# A nanobody against the sulfite reductase β subunit

The surface this nanobody covers takes in a helical stretch, neighboring strands and several loops of a bacterial sulfite reductase β subunit. The sequence shown may be just one domain of that protein.

Target sequence: MSKIEPLLAKHELSSEGIVIRMTGCPNGCARSYLAEIGFVGTAYGRYNVHIGGDRQGLRLNKIWKENLDEASILNEVDELFHQFKLKRVGSESFGDFAFRTYFN

Starting nanobody: QVQLVESGGGSVQAGGSLRLSCAASGQTSSVNIYGWFRQAPGKEREGVAALIVADGEPYYADSVKGRFTVSLDNAKNTVYLQMNSLKPEDTALYYCAAYSIEGGGRGGGRVLAYWGQGTQVTVSA

Co-folded model of the target and the binder:
């Protein structure tokens, strides 16, 4: 998670309040499924990346990419933030942007 | 399989209160998140409240914070939505939802969603 902060800063998103959760817990760690970006562990050093949850915690996110290592996660998140800045409509949150853009 | 049955809807004047109930049956031990949604005529369905079963942490839409409270009675497998200080804008068909997260190992978590048929809430000015 601490390696995500430089990416937020790079894209001038540090104050946006994007809700990001990470869990290594098998089953029952449901909080990460409500985040705008969720990382759910699949093996040592491997995570599924979920996006599209709303900021209020009322729309569950969906799987975006599966079984990524840290380097791949950072690359994917970097690109997501780039696309958010480029294609954001109005003041929509990151989670709403992602839901609209990648899941219809 | 989880079945959900909502009750407690009705008509009330603005400023009034109602408590909705959502009775869950079936494989309820598999439910990780309960949610309340609503849909007004001509509008899209919107989230109202959610609750994480494991620790009871609640989530609310900004439009209902401070007025609505979601809770769970595990012994009865019943989710409640206490609605206070009701406004005409709260008029809608209210749905209960349950989410089960499966397969949290390799291949990632799969979310299964279950819905009730809804209960009508009407708030007159």

All structures and effects on binding are computed, reflecting a prediction of the interface rather than a measurement. Residues are numbered sequentially along each chain, not by an antibody scheme. Every change is in the nanobody and is made on the parent, the best design so far.

## 1. I52→Y

I52, in CDR2, rests against the target's helical residues R31 and L34. The I52→Y variant's predicted affinity sinks far below the parent's. No reliable binding arrangement emerges, possibly because the ring is too bulky for the space beside the helix. I52 stays.

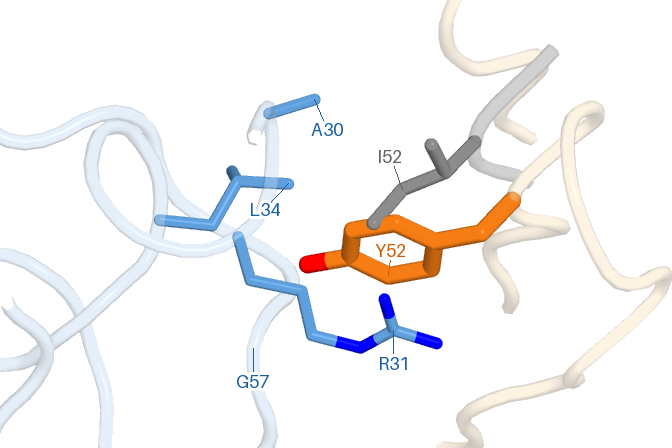
I52→Y with target A30, R31, L34 and G57, showing the old side chain in gray, the new one in orange and target residues in blue. Here and below, any dashes link polar atoms that lie close in one sampled model; a bond that most other predictions lack is treated as absent in the text.

## 2. Y59→N, I101→W and G109→E

Y59 in CDR2 lies against target L34 and G57. In CDR3, I101 contacts target A30 and Y33, while G109 grazes target Y33, N48, H50 and I63. The variant's computed affinity, set against the parent's, comes out even.

N59 gives up L34 but hydrogen-bonds to the G57 backbone, W101 keeps the isoleucine's partners, and E109 hydrogen-bonds to Y33. Nanobody G104 loses its backbone hydrogen bond to target N27. Gains and losses may cancel, and the parent is retained.

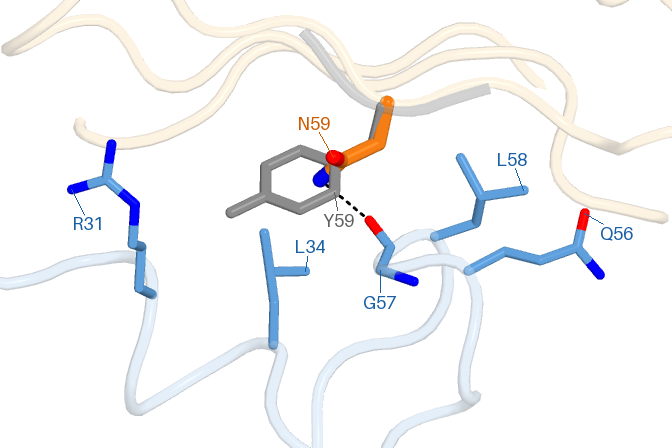
Y59→N with target R31, L34, Q56, G57 and L58.

## 3. G107→N

G107, in CDR3, only skims target N48, I63 and E66. With G107→N, predicted binding comes out about equal to the parent's. The asparagine just brushes N48, apparently adding little. The G104 bond to target N27 disappears again, which suggests it is dispensable. The change is not kept.

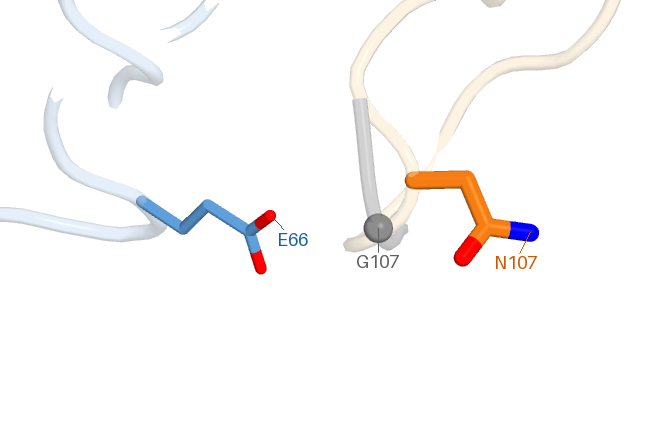
G107→N with target E66.

## 4. I101→V

I101 spans A30 and Y33 on the target's helix. The I101→V variant's modelled affinity falls below the parent's. Valine, one carbon shorter, holds Y33 but no longer reaches A30. The G104 bond also goes, but variants 2 and 3 tolerate that, so reduced nonpolar contact is the likelier cause. The parent stands.

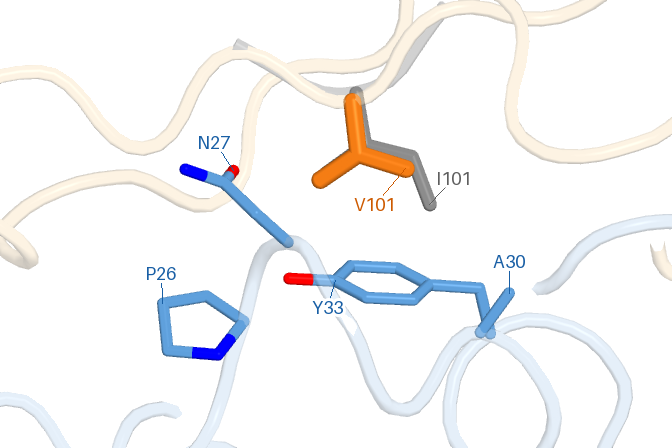
I101→V with target P26, N27, A30 and Y33.

## 5. Y59→F, Y99→K and I101→S

Y59 contacts target L34 and G57, Y99 in CDR3 leans on target L60, and I101 covers target A30 and Y33. Set against the parent, this variant comes out far behind in predicted affinity.

It has no dependable placement on the target. Putting a charge and a small polar group against largely nonpolar surface is a plausible cause, though the changes cannot be judged separately. All are discarded.

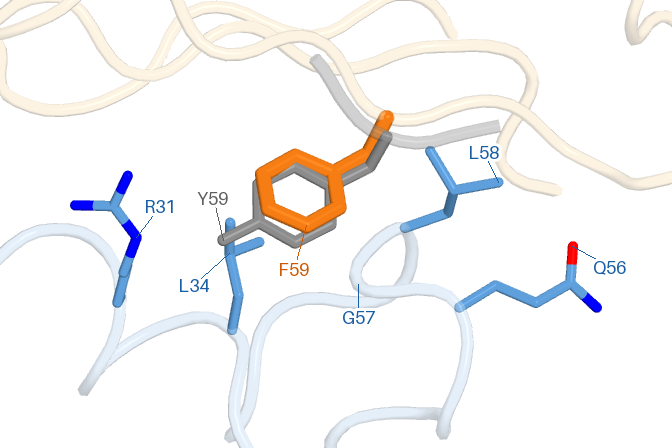
Y59→F with target R31, L34, Q56, G57 and L58.

## 6. N32→E, I101→W and G109→E

N32, in CDR1, has only slight contact with target A30. I101 sits on target A30 and Y33, and G109 passes lightly over target Y33, N48, H50 and I63. With these changes, computed binding comes out stronger than for the parent.

E32 skirts target P26, C29, A30 and Y33. W101 bridges Y33 and L60, which nanobody V111 no longer contacts, and the G104 bond is lost. E109 lies against Y33, V40, N48 and H50 and hydrogen-bonds to the last two, plausibly anchoring CDR3 on the strands. Yet W101 and E109 also appear in variant 2 without a net gain, so their context seems to matter. All three changes enter the new parent.

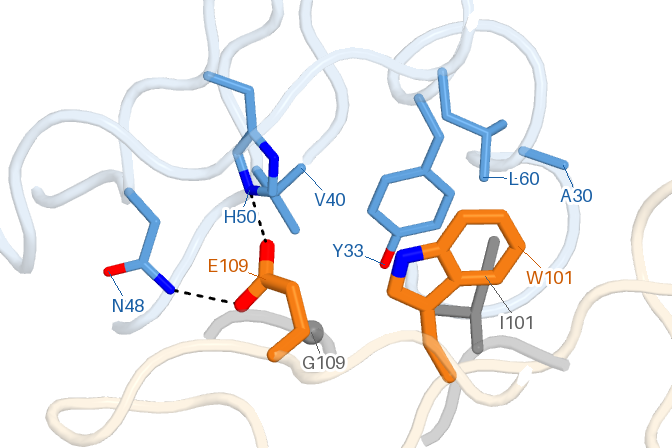
G109→E and I101→W with target A30, Y33, V40, N48, H50 and L60.

## 7. Y59→F, G107→Y and E109→D

Y59 rests on target L34 and G57, G107 grazes target E66, and E109 bonds to target N48 and H50. The variant's predicted affinity drops well below the parent's.

F59 preserves the tyrosine's contacts, and Y107 meets target T42. The shorter D109 loses the hydrogen bonds and settles against target I63, near the like charge of E66. Nanobody G105 also loses a backbone bond to N48. The aspartate is a reasonable suspect but is not tested alone. The parent is unchanged.

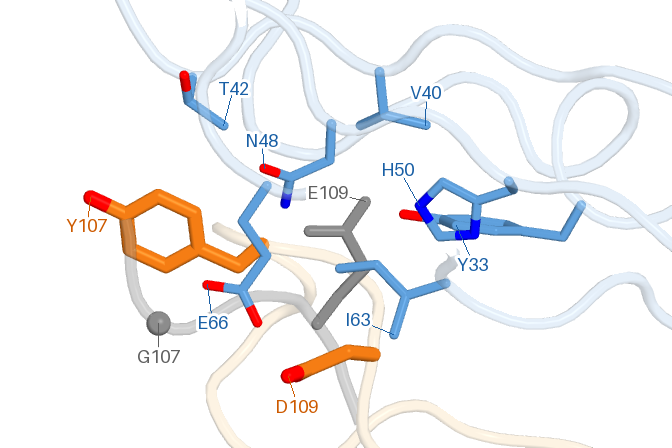
E109→D and G107→Y with target Y33, V40, T42, N48, H50, I63 and E66.

## 8. I33→L, E57→R and E109→D

Nanobody I33, in CDR1, contacts target A30 and L34. Nanobody E57, in CDR2, forms a salt bridge with target R31, and E109 bonds to target N48 and H50. The variant's modelled affinity comes out far behind the parent's.

No convincing complex is predicted. R57 would face another positive charge, D109 may fall short of its partners, and leucine reshapes the contact with the helix. Any of these could contribute, and none is carried forward.

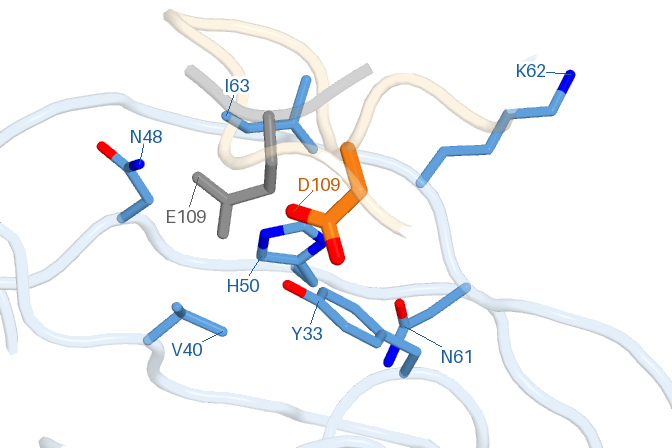
E109→D, overlaid on the parent's pose, with target Y33, V40, N48, H50, N61, K62 and I63.

## 9. E32→I, I33→E and R106→Y

E32 lightly touches target P26, C29, A30 and Y33. Its neighbor I33 lies on target A30 and L34, and R106 in CDR3 contacts target N67. With these changes, predicted binding comes out much weaker than for the parent.

The nanobody finds no well-defined position. Burying the E33 carboxylate against alanine and leucine would be costly, although the other changes may share responsibility. The parent remains.

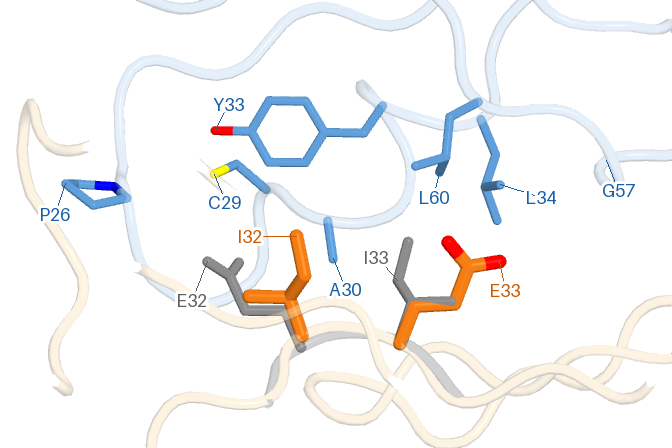
I33→E and E32→I, overlaid on the parent's pose, with target P26, C29, A30, Y33, L34, G57 and L60.

## 10. A50→K, D55→S and G108→S

In CDR2, A50 brushes target G57 and L58, and D55 forms a salt bridge with target R31. G108 in CDR3 skims target N48, I63 and E66. The variant's computed affinity sinks far below the parent's.

Its placement is too uncertain to assign contacts. Serine cannot replace the D55 charge, and lysine may crowd the space that alanine occupies. The set is dropped.

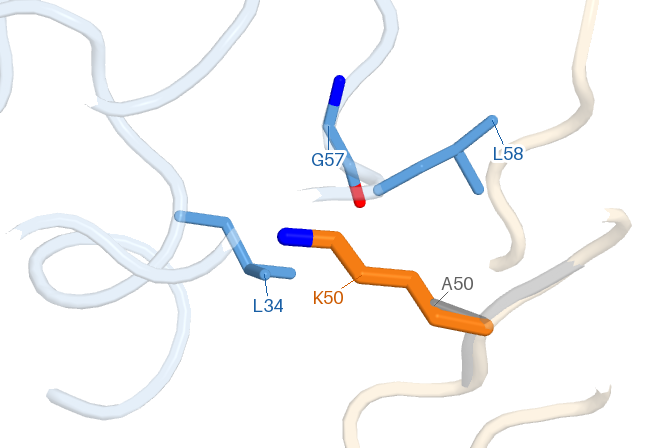
A50→K, overlaid on the parent's pose, with target L34, G57 and L58.

## 11. D55→A

Here D55, the salt-bridge partner of target R31, changes alone. The D55→A variant's predicted affinity, set against the parent's, comes out far behind.

Alanine hardly reaches R31. Farther away, G105 loses its bond to target N48, and E109 no longer presses against target Y33 and V40. The charge pair probably helps seat the whole nanobody, which also fits variant 10. D55 stays.

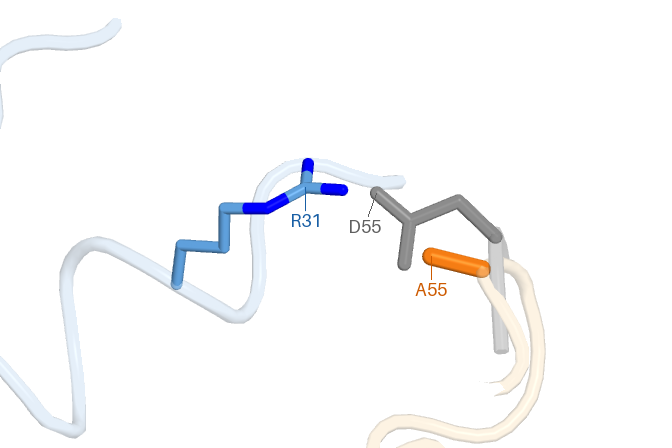
D55→A with target R31.

## 12. E32→M

E32 sits at the fringe of target P26, C29, A30 and Y33. With E32→M, modelled binding comes out much weaker than for the parent.

Methionine settles onto A30 and Y33, and W101 gains a hydrogen bond to Y33. However, W101 leaves target L60, E109 loses its packing on Y33, and G105 loses its bond to target N48. Closer contact from CDR1 may come at the expense of the CDR3 fit. E32 is retained.

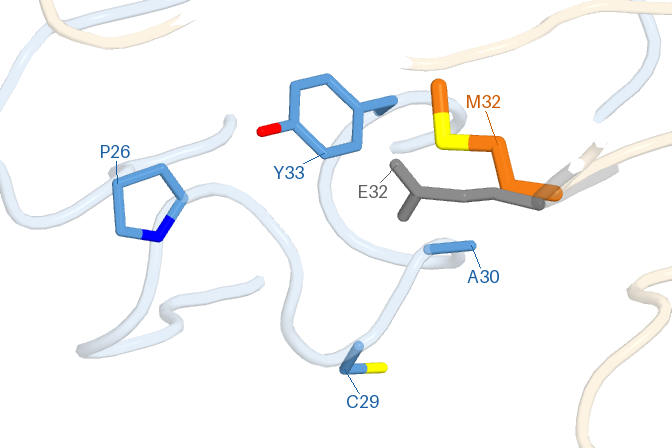
E32→M with target P26, C29, A30 and Y33.

## 13. G103→R

G103, in CDR3, has no consistent contact with the target. The G103→R variant's predicted affinity rises above the parent's.

Arginine lies along target P26 and hydrogen-bonds to its backbone, as well as to target N27 and Y33. Nanobody A54 meets target G28, and the backbone bond to target N48 passes from G105 to G107. E109 gains a bond to Y33 while losing packing on target V40 and N48. A long side chain with several hydrogen-bond donors seems to suit this loop and the adjoining helix. This variant becomes the parent.

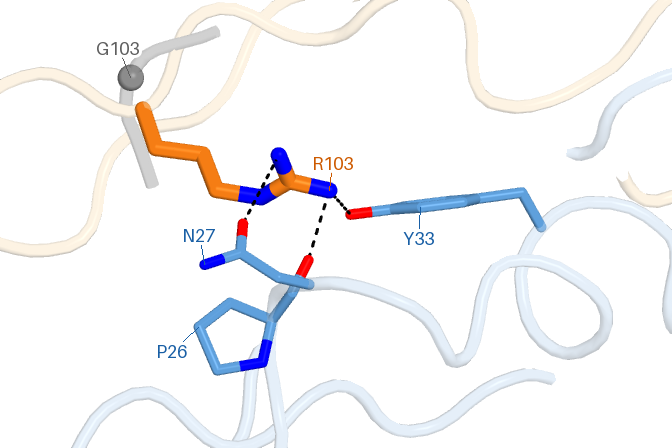
G103→R with target P26, N27 and Y33.

## 14. Y59→N, E102→L and G108→S

Y59 lies on target L34 and G57. E102, in CDR3, has no lasting target contact, and G108 just grazes target E66. Set against the parent, the variant comes out ahead in computed affinity.

N59 hydrogen-bonds to the G57 backbone, as in variant 2, and nanobody I52 shifts from target A30 to L34. Neither L102 nor S108 engages the target consistently, so contacts do not reveal their roles. The new bond may help, but no change can be credited alone. All three carry forward.

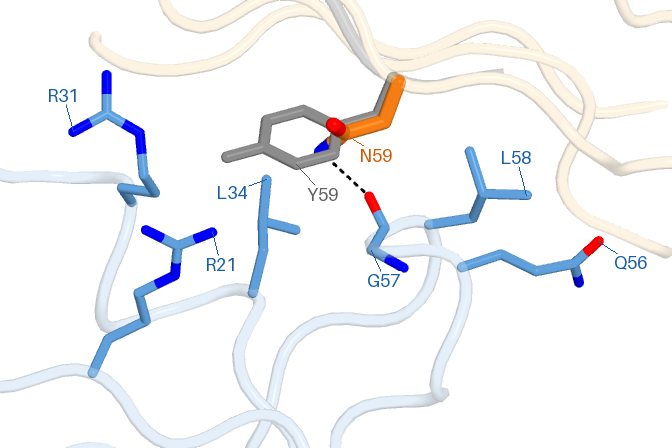
Y59→N with target R21, R31, L34, Q56, G57 and L58.

## 15. Y99→D

Y99 rests its ring on target L60. With Y99→D, predicted binding comes out far weaker than for the parent.

Aspartate makes no steady contact, and the nanobody shifts. W101 leaves L60, N59 loses its bond to target G57, and framework residue D62 loses a backbone bond to target Q56. A large ring over the leucine likely steadies this side of the interface, consistent with variant 5. Y99 stays.

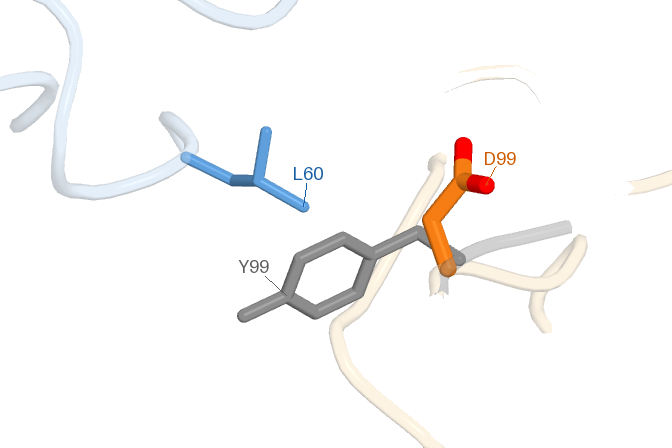
Y99→D with target L60.

## 16. R103→Q

R103 hydrogen-bonds to the target's P26 backbone and to Y33. The R103→Q variant's modelled affinity falls far below the parent's. Glutamine only brushes target P26, N27 and Y33. It can donate hydrogen bonds but is shorter and uncharged, so arginine's reach or charge appears to matter. R103 is kept.

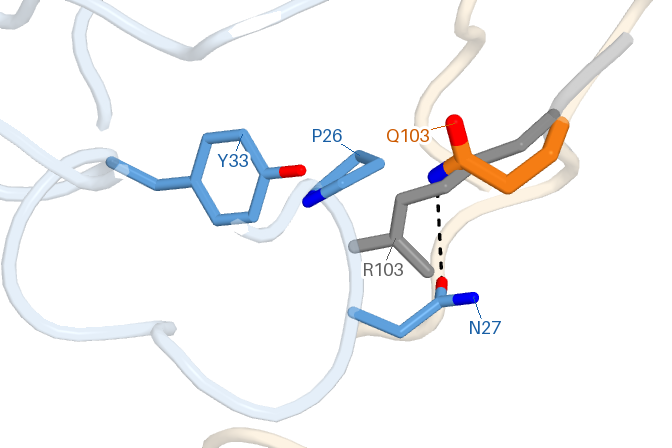
R103→Q with target P26, N27 and Y33.

## The resulting design

The best design overall is variant 14, which carries N32→E, Y59→N, I101→W, E102→L, G103→R, G108→S and G109→E. Its interface is predicted with confidence, and its computed binding is much stronger than the starting nanobody's.

Final nanobody: QVQLVESGGGSVQAGGSLRLSCAASGQTSSVEIYGWFRQAPGKEREGVAALIVADGEPNYADSVKGRFTVSLDNAKNTVYLQMNSLKPEDTALYYCAAYSWLRGGRGSERVLAYWGQGTQVTVSA

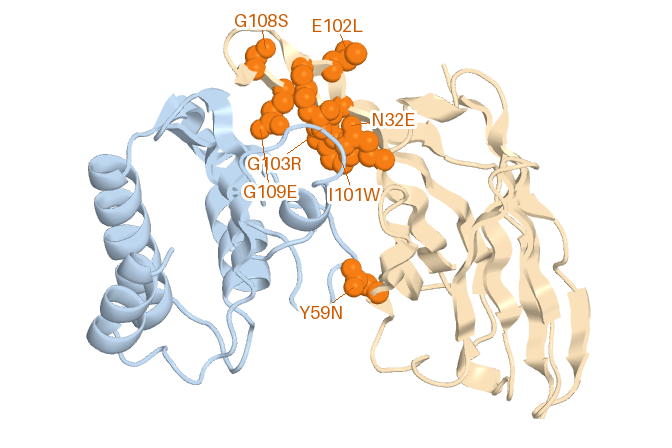
The whole final complex, with the target in pale blue, the nanobody in pale orange and side chains that differ from the start as orange spheres.

## What this target wants from a binder

The predictions favor a nonpolar center. Nanobody I33 and I52 fit against the target's helix around L34, while the rings of Y99 and W101 cover target L60, with W101 also reaching target Y33.

Around that center, they favor polar side chains with the right charge and reach: D55 for target R31, R103 for the target's P26 backbone and Y33, and E109 for target Y33, N48 and H50. Nanobody N59 bonds to the target's G57 backbone, and D62 and G107 add backbone hydrogen bonds with target Q56 and N48. The case for D55, Y99 and R103 rests on single changes, whereas N59, W101 and E109 are supported only in combination.

The predictions argue against tyrosine at nanobody position 52, valine at 101, methionine at 32, aspartate at 99, and removing the charge at 55 or 103. With less certainty, since these come in groups, they also disfavor shortening E109 and placing a charge at 33, 50 or, if positive, 57.